# Editing a nanobody against a protein phosphatase 2C domain

The target is a protein phosphatase 2C domain-containing protein from Pseudomonadota, and the sequence used may be just one domain of it.

Target sequence: MATVSNHWRVFGASVTGKAHLDKDIPCQDAHAHAVVNGVLVAIVCDGAGSARYSEHGAQFVAAHAVQALAGRLEQGATVQDLQDGALAGTLAQIRAALDDIASAANATLDDYASTVVGVVMGKDSGFFFHLGDGLGVAQLGDGGELISLPANGEYANETYFISGERWREQLRLLAIPQAVRGVVLMSDGCMPFAMSKNNASLYAPFMDAVQGYLRTVDSVESGNAALASTLADPRTHQITGDDKTLLLALRT

The site spans helices and loops toward its C-terminal end, mixing aromatic and aliphatic side chains with polar and charged ones. The binder is a 122-residue nanobody.

Starting nanobody: QVQLQESGGGLVQAGGSLRLSCAASGTSISDSLTGWYRQAPGKERELVASILFSGLIYYADSVKGRFTISRDNAKNTVYLQMNSLKPEDTAVYYCAVFLLFGARDRDDNQYWGQGTQVTVSS

Structure prediction before any mutation:
């Protein structure tokens, strides 16, 4: 039986951007989520455009990280256990498995380069985990927002990937020390219309419309389809050519 | 310059219907988020219904099943069909347009009409 949350409804879509459509390249973004005993685990992965198997890298990391983290929660790990090291250990295992896949394909781990932005969120606390230029937002009960901003290296143009040799030092955790109304994860292709200037906040006109609609849908499947259709609308091509992923977790 | 002109308000008995129109000039509603808001005396302005560029529609719980938002892109006009009206629907109704593409770098990314009065008598 699939995990059904009494506390969460989660919607997500990954769509191919115009730059990749024009080159007949598949979408290099991926997303996944699970809810275990009311704890949300969700992730968005953006495959590096320069990496020849980045589509596979993003898909593998998203799916297997969520499965592994959900498994640890099912076995009794707490949100704090994951934050204190078990999440990083889990990502190390996923990275090692991806390295084995790369070797079997006569490739290197860098060929599967992907960013990571994810969340583990319990009833009253959680955390973001972050490698690269994705973005996460926790919508707080008081109307404020906690934002896990894109992670840049010592040099502003350096993108962090899970494939990098220093990935563990580059992995950033950001505590969410309170209950939230919802969580938003996105790849950088959504930022031009989903975020305000300088990524200071969610762009309320867009986000209120989308979240308002999603709270009314009869099924997650129909909500995901509507979200995908919105992100894939040709009018979005006038502001971004990138692949687009948006994941919205709504507290019920 | 963007201008929004609301029409169609008036006095109606409870259970009746009204249709509001919002004609836009100076911007395309097909590329924006367009919505109807209302403000009753002594209350804050609230969102009633909105339609996103992709056709995605939102309704406030208080109006679901009674109100329908629609648009005519050729006329650059947004409509609010209000059926089964109740005295609590009495308010000034405002049309709003929110720019989405290019808007996040601008202070003037939203536009409002002057409002049209809807009064529902019991």
């Amino acid at each position: 039986m699939a995990t059904v949350s009494n506390h969460w409804r989660v919607f997500g879509a990954s769509v191919t951007g115009k730059a990749h459509l024009d080159k007949d390249i598949p979408c290099q973004d991926a997303h996944a989520h699970a809810v275990v005993n009311g704890v949300l685990v969700a992730i968005v992965c953006d495959g590096a455009g320069s990496a020849r198997y980045s589509e596979h890298g993003a898909q593998f990391v998203a799916a297997h990280a969520v499965q592994a983290l959900a498994g640890r929660l099912e076995q009794g790990a707490t949100v704090q256990d994951l934050q204190d090291g078990a999440l990083a250990g889990t990502l190390a295992q996923i990275r090692a498995a991806l390295d084995d896949i790369a070797s079997a394909a006569n490739a290197t781990l860098d060929d599967y380069a992907s960013t990571v932005v994810g969340v583990v969120m319990g009833k009253d606390s959680g955390f973001f985990f972050h490698l690269g230029d994705g973005l996460g937002v926790a919508q707080l009960g008081d109307g404020g927002e906690l934002i896990s901003l894109p992670a840049n290296g010592e040099y502003a143009n350096e993108t962090y990937f899970i494939s990098g040799e220093r990935w563990r030092e580059q992995l950033r955790l950001l505590a969410i020390p309170q209950a939230v109304r919802g969580v938003v994860l996105m790849s950088d292709g959504c930022m031009p219309f989903a975020m305000s200037k300088n990524n200071a906040s969610l762009y309320a006109p867009f986000m209120d419309a989308v979240q308002g609609y999603l709270r009314t849908v009869d099924s997650v499947e129909s909500g995901n389809a509507a979200l995908a259709s919105t992100l894939a609308d040709p009018r979005t091509h006038q502001i971004t050519g990138d692949d687009k992923t948006l994941l919205l977790a709504l507290r019920t | 310059q963007v201008q929004l002109q609301e029409s169609g308000g008036g006095l109606v008995q409870a259970g009746g219907s009204l249709r509001l129109s919002c004609a836009a000039s100076g911007t395309s509603i097909s590329d924006s988020l367009t919505g109807w808001y209302r403000q009753a005396p002594g209350k804050e302005r609230e969102l009633v219904a909105s339609i996103l560029f992709s056709g995605l529609i939102y309704y406030a719980d208080s109006v679901k099943g009674r109100f329908t938002i629609s648009r005519d892109n050729a006329k650059n006009t947004v409509y609010l069909q209000m059926n089964s009206l109740k005295p609590e629907d009495t308010a000034v109704y405002y049309c709003a347009v929110f720019l989405l593409f290019g808007a996040r770098d601008r202070d003037d990314n939203q536009y409002w009409g002057q409002g049209t009065q809807v009064t529902v008598s019991s």

Numbering runs sequentially along each chain rather than by an antibody scheme, and every residue named here with a number above 122 is the target's. Each round edits the template, the best design so far, and is compared with it. All structures and effects come from computation, and none was measured in an experiment.

## Round 1: L56F, D105N, N109Q

What happens when CDR2's L56, which rests on target Y213, turns aromatic, while CDR3's D105, with no steady contact, and N109, which grazes Y203, become other amides?

Binding is predicted to weaken sharply, and the edits are dropped. No reliable pose emerges, so there are no contacts to explain why.

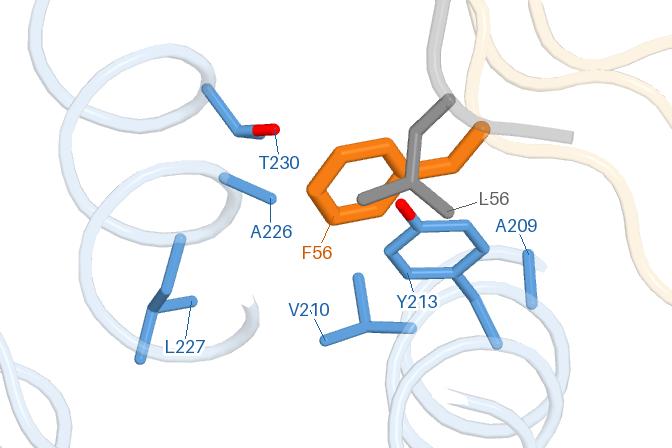
L56F near target V210, Y213 and A226, with the old side chain gray, the new one orange and target residues blue. Dashes in these pictures mark polar contacts in a single prediction; some don't hold up in repeat predictions, and the text doesn't count them.

## Round 2: L99I, G102R

In CDR3, L99 hydrogen-bonds through its backbone to target Y203, and G102 brushes I239. How do isoleucine and arginine fare there?

The modelled interface is about as good as before, so the template stays. I99 has no steady contact and R102 still only brushes I239. Nanobody R104 trades some partners for others, so gains and losses may cancel.

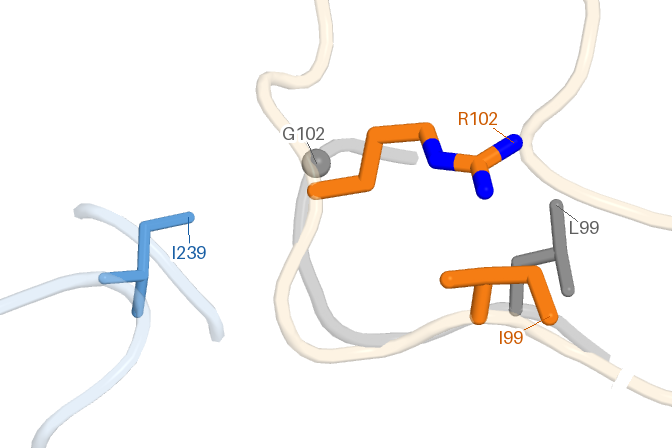
L99I and G102R with target I239.

## Round 3: S30W, D31T

In CDR1, S30 makes a backbone hydrogen bond to target R235, and D31 lightly touches R235 and Q238. What do tryptophan and threonine do?

Predicted binding is essentially unchanged, and neither edit is kept. W30 retains the bond and leans on R235, while T31 stays peripheral. A backbone bond needs no particular side chain, which may explain the tolerance.

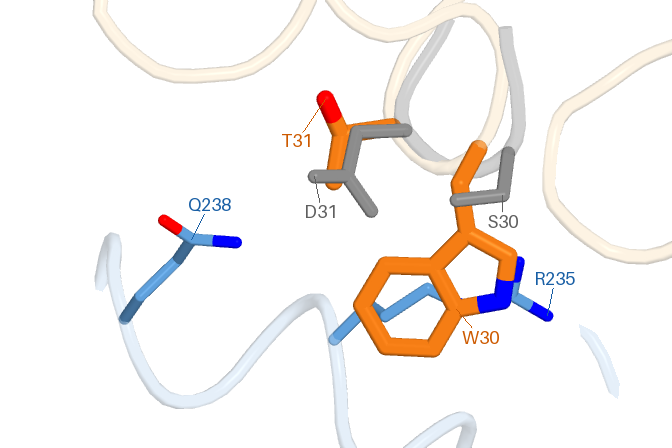
S30W and D31T with target R235 and Q238.

## Round 4: D31T, F53D, F101H

CDR2's F53 lies against target D233, R235 and T236, with a backbone bond to R235. CDR3's F101 covers R235, T236, Q238 and I239. What if both become polar, along with an edit to the peripheral D31?

This is computed to be highly unfavorable, with no dependable pose, and is discarded. D31T was tolerated in round 3, so suspicion falls on losing the two phenyl rings. An aspartate might also be repelled by target D233.

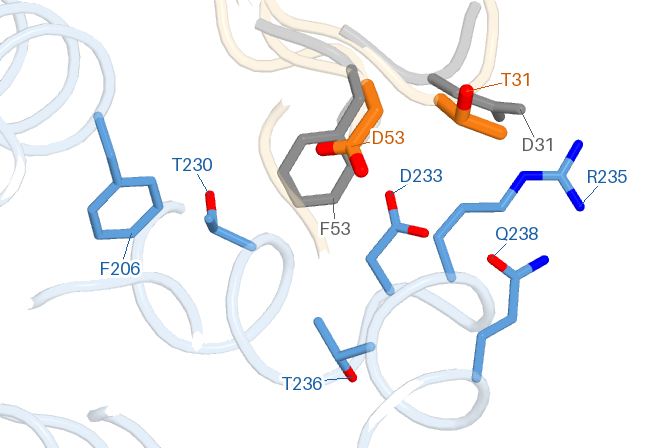
F53D and D31T with target T230, D233, R235 and Q238.

## Round 5: F53D, I57E, R104I

CDR3's R104 hydrogen-bonds to target N199 and the backbones of M191 and S196, and lies along P192, M195 and S196. What follows if it becomes isoleucine, while F53, on R235, and CDR2's I57, grazing Y213, become acids?

The set is expected to hurt badly and is not kept. The complex cannot be placed with confidence. Isoleucine cannot make arginine's side-chain hydrogen bonds, but F53D may be just as responsible.

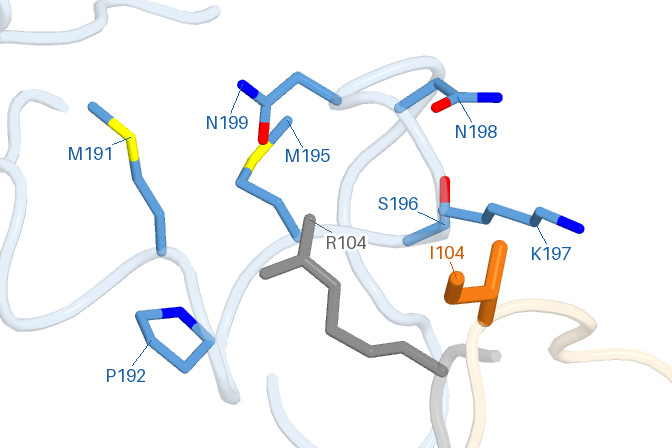
R104I, with the variant laid onto the earlier design's pose, near target M191, P192, S196 and N199.

## Round 6: R104F, N109L

How does CDR3 respond if R104, with its three hydrogen-bond partners, and N109, at the edge of target Y203, both become hydrophobic?

The modelled interface deteriorates, and the template stands. F104 sits against P192 and I239, and L109 against Y203. That packing apparently does not repay the lost hydrogen bonds.

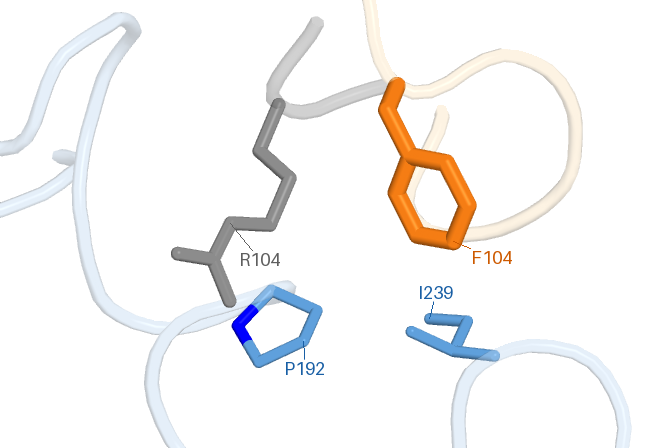
R104F, with the old binder laid onto the new pose, beside target P192 and I239.

## Round 7: F53W, A103R, Q110E

F53 lies on target D233, R235 and T236. In CDR3, A103 touches Y203, and Q110 has no steady partner. What comes of a larger ring and two new charges?

The trio is predicted to strengthen binding and becomes the template. W53 also reaches F206 and T230 and hydrogen-bonds to the T230 backbone, which an indole NH can do and a phenyl ring cannot. E110 bonds to Y203, and nanobody D31 gains a salt bridge with R235, while R103 has no steady contact. These gains probably outweigh a few lost contacts, though no edit can be credited alone.

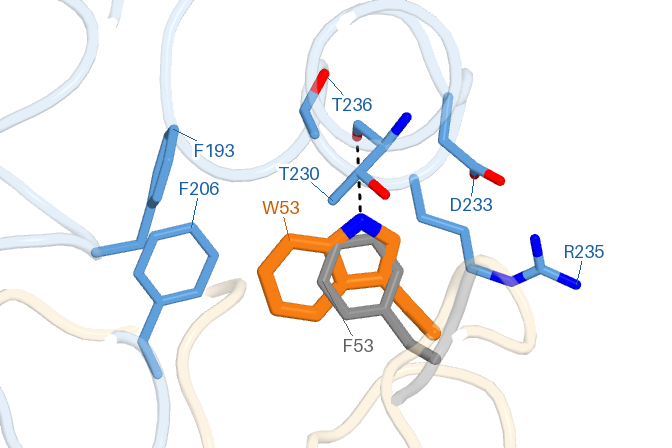
F53W with target F206, T230, D233, R235 and T236.

## Round 8: S54L, F101R, D105R

CDR2's S54 hydrogen-bonds to target T230, F101 rests on R235 and I239, and D105 now touches K197. What about a leucine and two arginines in their place?

They are predicted to diminish binding greatly and are rejected. With no trustworthy pose, the reasons are guesses: leucine lacks serine's hydroxyl, and both arginines put positive charge near positive target residues.

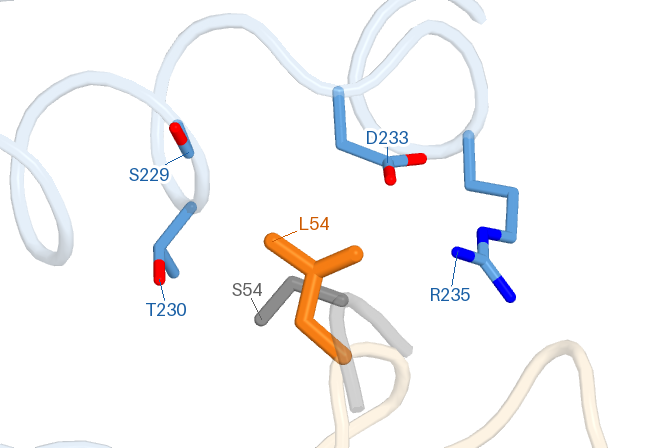
S54L with target S229, T230, D233 and R235.

## Round 9: L56M, L100V

L56 sits on target Y213, and CDR3's L100 on Y203. Does exchanging them for other hydrophobic residues matter?

The computed effect is about neutral, so the template is retained. M56 extends to V210 and A226, and V100 moves to F193. Nanobody W53 loses its backbone bond to R235 and its contact with T236, perhaps offsetting any gain.

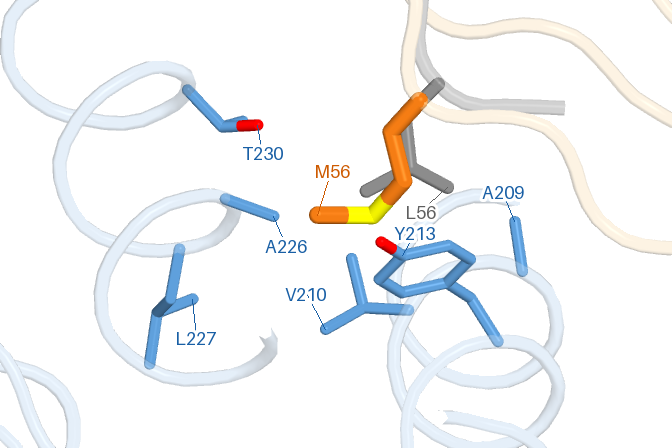
L56M with target V210, Y213 and A226.

## Round 10: S30G, L100V

What if L100, on target Y203, again becomes valine, while S30, backbone-bonded to R235, loses its side chain?

The modelled interface improves, and both edits are carried forward. G30 keeps the bond, V100 meets F193, and W53 loses the same contacts as in round 9. The contacts do not explain the gain, though glycine's flexibility may help CDR1 settle.

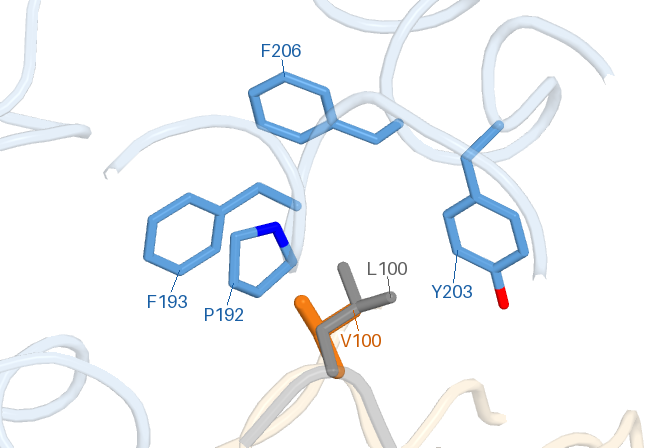
L100V with target P192, F193, Y203 and F206.

## Round 11: F101L, N109Y

F101 now contacts target R235, T236 and Q238, while N109 only skims Y203. What happens when one gives up a ring and the other gains one?

The pair is computed to be favorable and joins the template. L101 fits against F193, R235 and I239, and Y109 lies on K197 and Y203. Nanobody V100 adds F206, and R103 and R104 gain hydrogen bonds to K197 and M191, although L33 loses some packing. CDR3 seems to seat more closely as a whole.

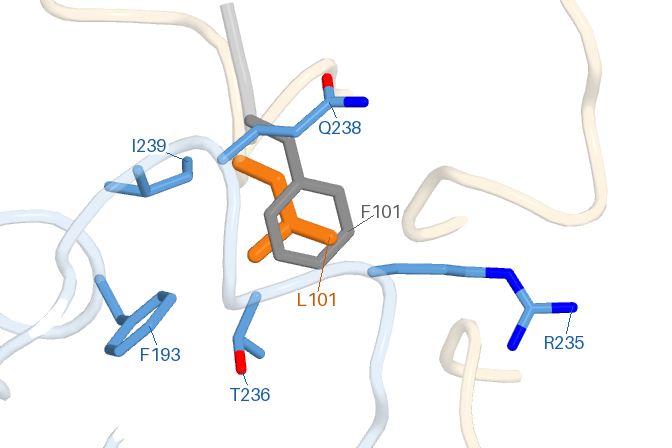
F101L with target F193, R235, T236 and I239.

## Round 12: R103L, R106E

R103 now hydrogen-bonds to the target backbone at P192 and M195 and lies on Y203. Both it and CDR3's R106 bond to K197 through their own backbones. How do leucine and glutamate compare?

Binding is predicted to weaken severely, so both arginines stay. L103 barely reaches P192, and E106 has no steady contact, despite carrying the opposite charge to K197. Neighboring CDR3 contacts also vanish, suggesting that the arginines help hold the loop in place.

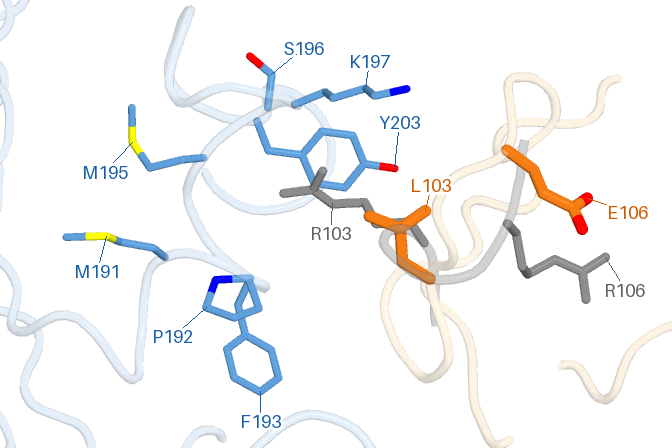
R103L and R106E with target P192, M195, K197 and Y203.

## Round 13: L33G, S54T

CDR1's L33 now only grazes target P205, F206 and A209, and S54 bonds to T230. What is the effect of removing one side chain and adding a methyl to the other?

This is expected to hurt considerably and is set aside. The pose shifts, G33 has no steady contact, and T54 touches D233 without the T230 bond. Nanobody V100 and L101 leave F193. Position 54 may have little spare room, or L33 may support the neighboring loops.

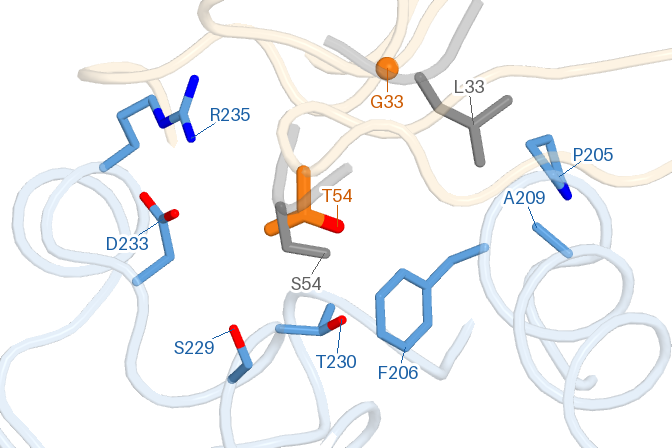
S54T and L33G with target P205, F206, T230 and D233.

## Round 14: F98G, R104E, Y109N

In CDR3, F98 rests on target P205, R104 bonds to M191 and N199, and Y109 covers K197 and Y203. What results from two smaller residues and a charge reversal?

The modelled interface deteriorates markedly, and the template is unchanged. The nanobody shifts, G98 only skims Y203, and E104 and N109 make no steady contacts. Losing two rings and a hydrogen-bond donor probably removes several anchors at once.

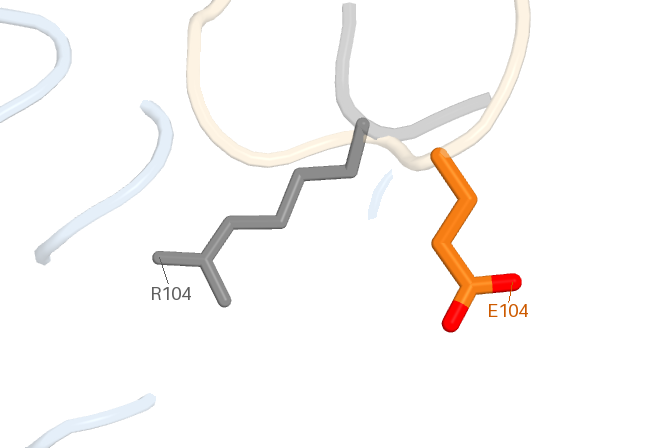
R104E, with the old binder laid onto the new pose and no target residue close enough to draw.

## Round 15: L33N, E110A

L33 is at the fringe of target P205, and E110 touches and hydrogen-bonds to Y203. What if the first turns polar and the second nonpolar?

The pair is predicted to diminish binding substantially and is not adopted. N33 gains a hydrogen bond to the P205 backbone, but A110 loses Y203. Nanobody D31 loses its salt bridge with R235, and W53 its bond to T230. The new bonds, including a salt bridge from nanobody D107 to K197, apparently cannot compensate.

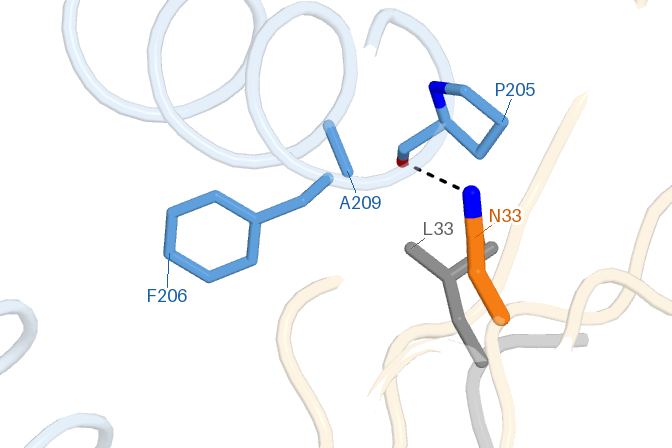
L33N with target P205, F206 and A209.

## The resulting design

The best design comes from round 11 and carries S30G, F53W, L100V, F101L, A103R, N109Y and Q110E. Its interface is modelled with confidence, and it is predicted to bind far better than the start.

Final nanobody: QVQLQESGGGLVQAGGSLRLSCAASGTSIGDSLTGWYRQAPGKERELVASILWSGLIYYADSVKGRFTISRDNAKNTVYLQMNSLKPEDTAVYYCAVFLVLGRRDRDDYEYWGQGTQVTVSS

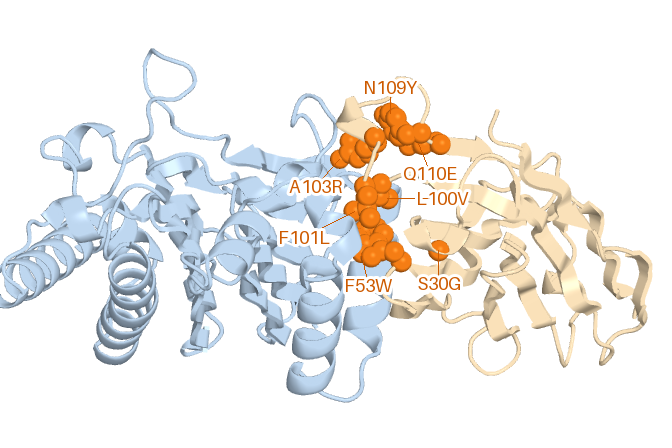
The final complex, with the target pale blue, the nanobody pale orange and side chains that differ from the start as orange spheres.

## What does this target want from a binder?

The predictions favor a hydrophobic center surrounded by hydrogen bonds. On the nanobody, that means a large aromatic at 53 against target F206, T230 and R235, and a small hydroxyl at 54 for T230. Aliphatic residues at 100 and 101 suit F193, and rings at 98 and 109 cover P205 and Y203.

Around this center, they favor arginines at 103 and 104 to bond with the target backbone at M191, P192 and M195, and acids at 31 and 110 for R235 and Y203. Position 30 bonds through its backbone and accepts varied side chains, with glycine in the best design.

They argue against an acid at 53, polar or positive residues at 101, a larger residue at 54, and replacing R103, R104 or even the lightly touching L33. Because every round combined edits, these preferences remain inferences about individual positions.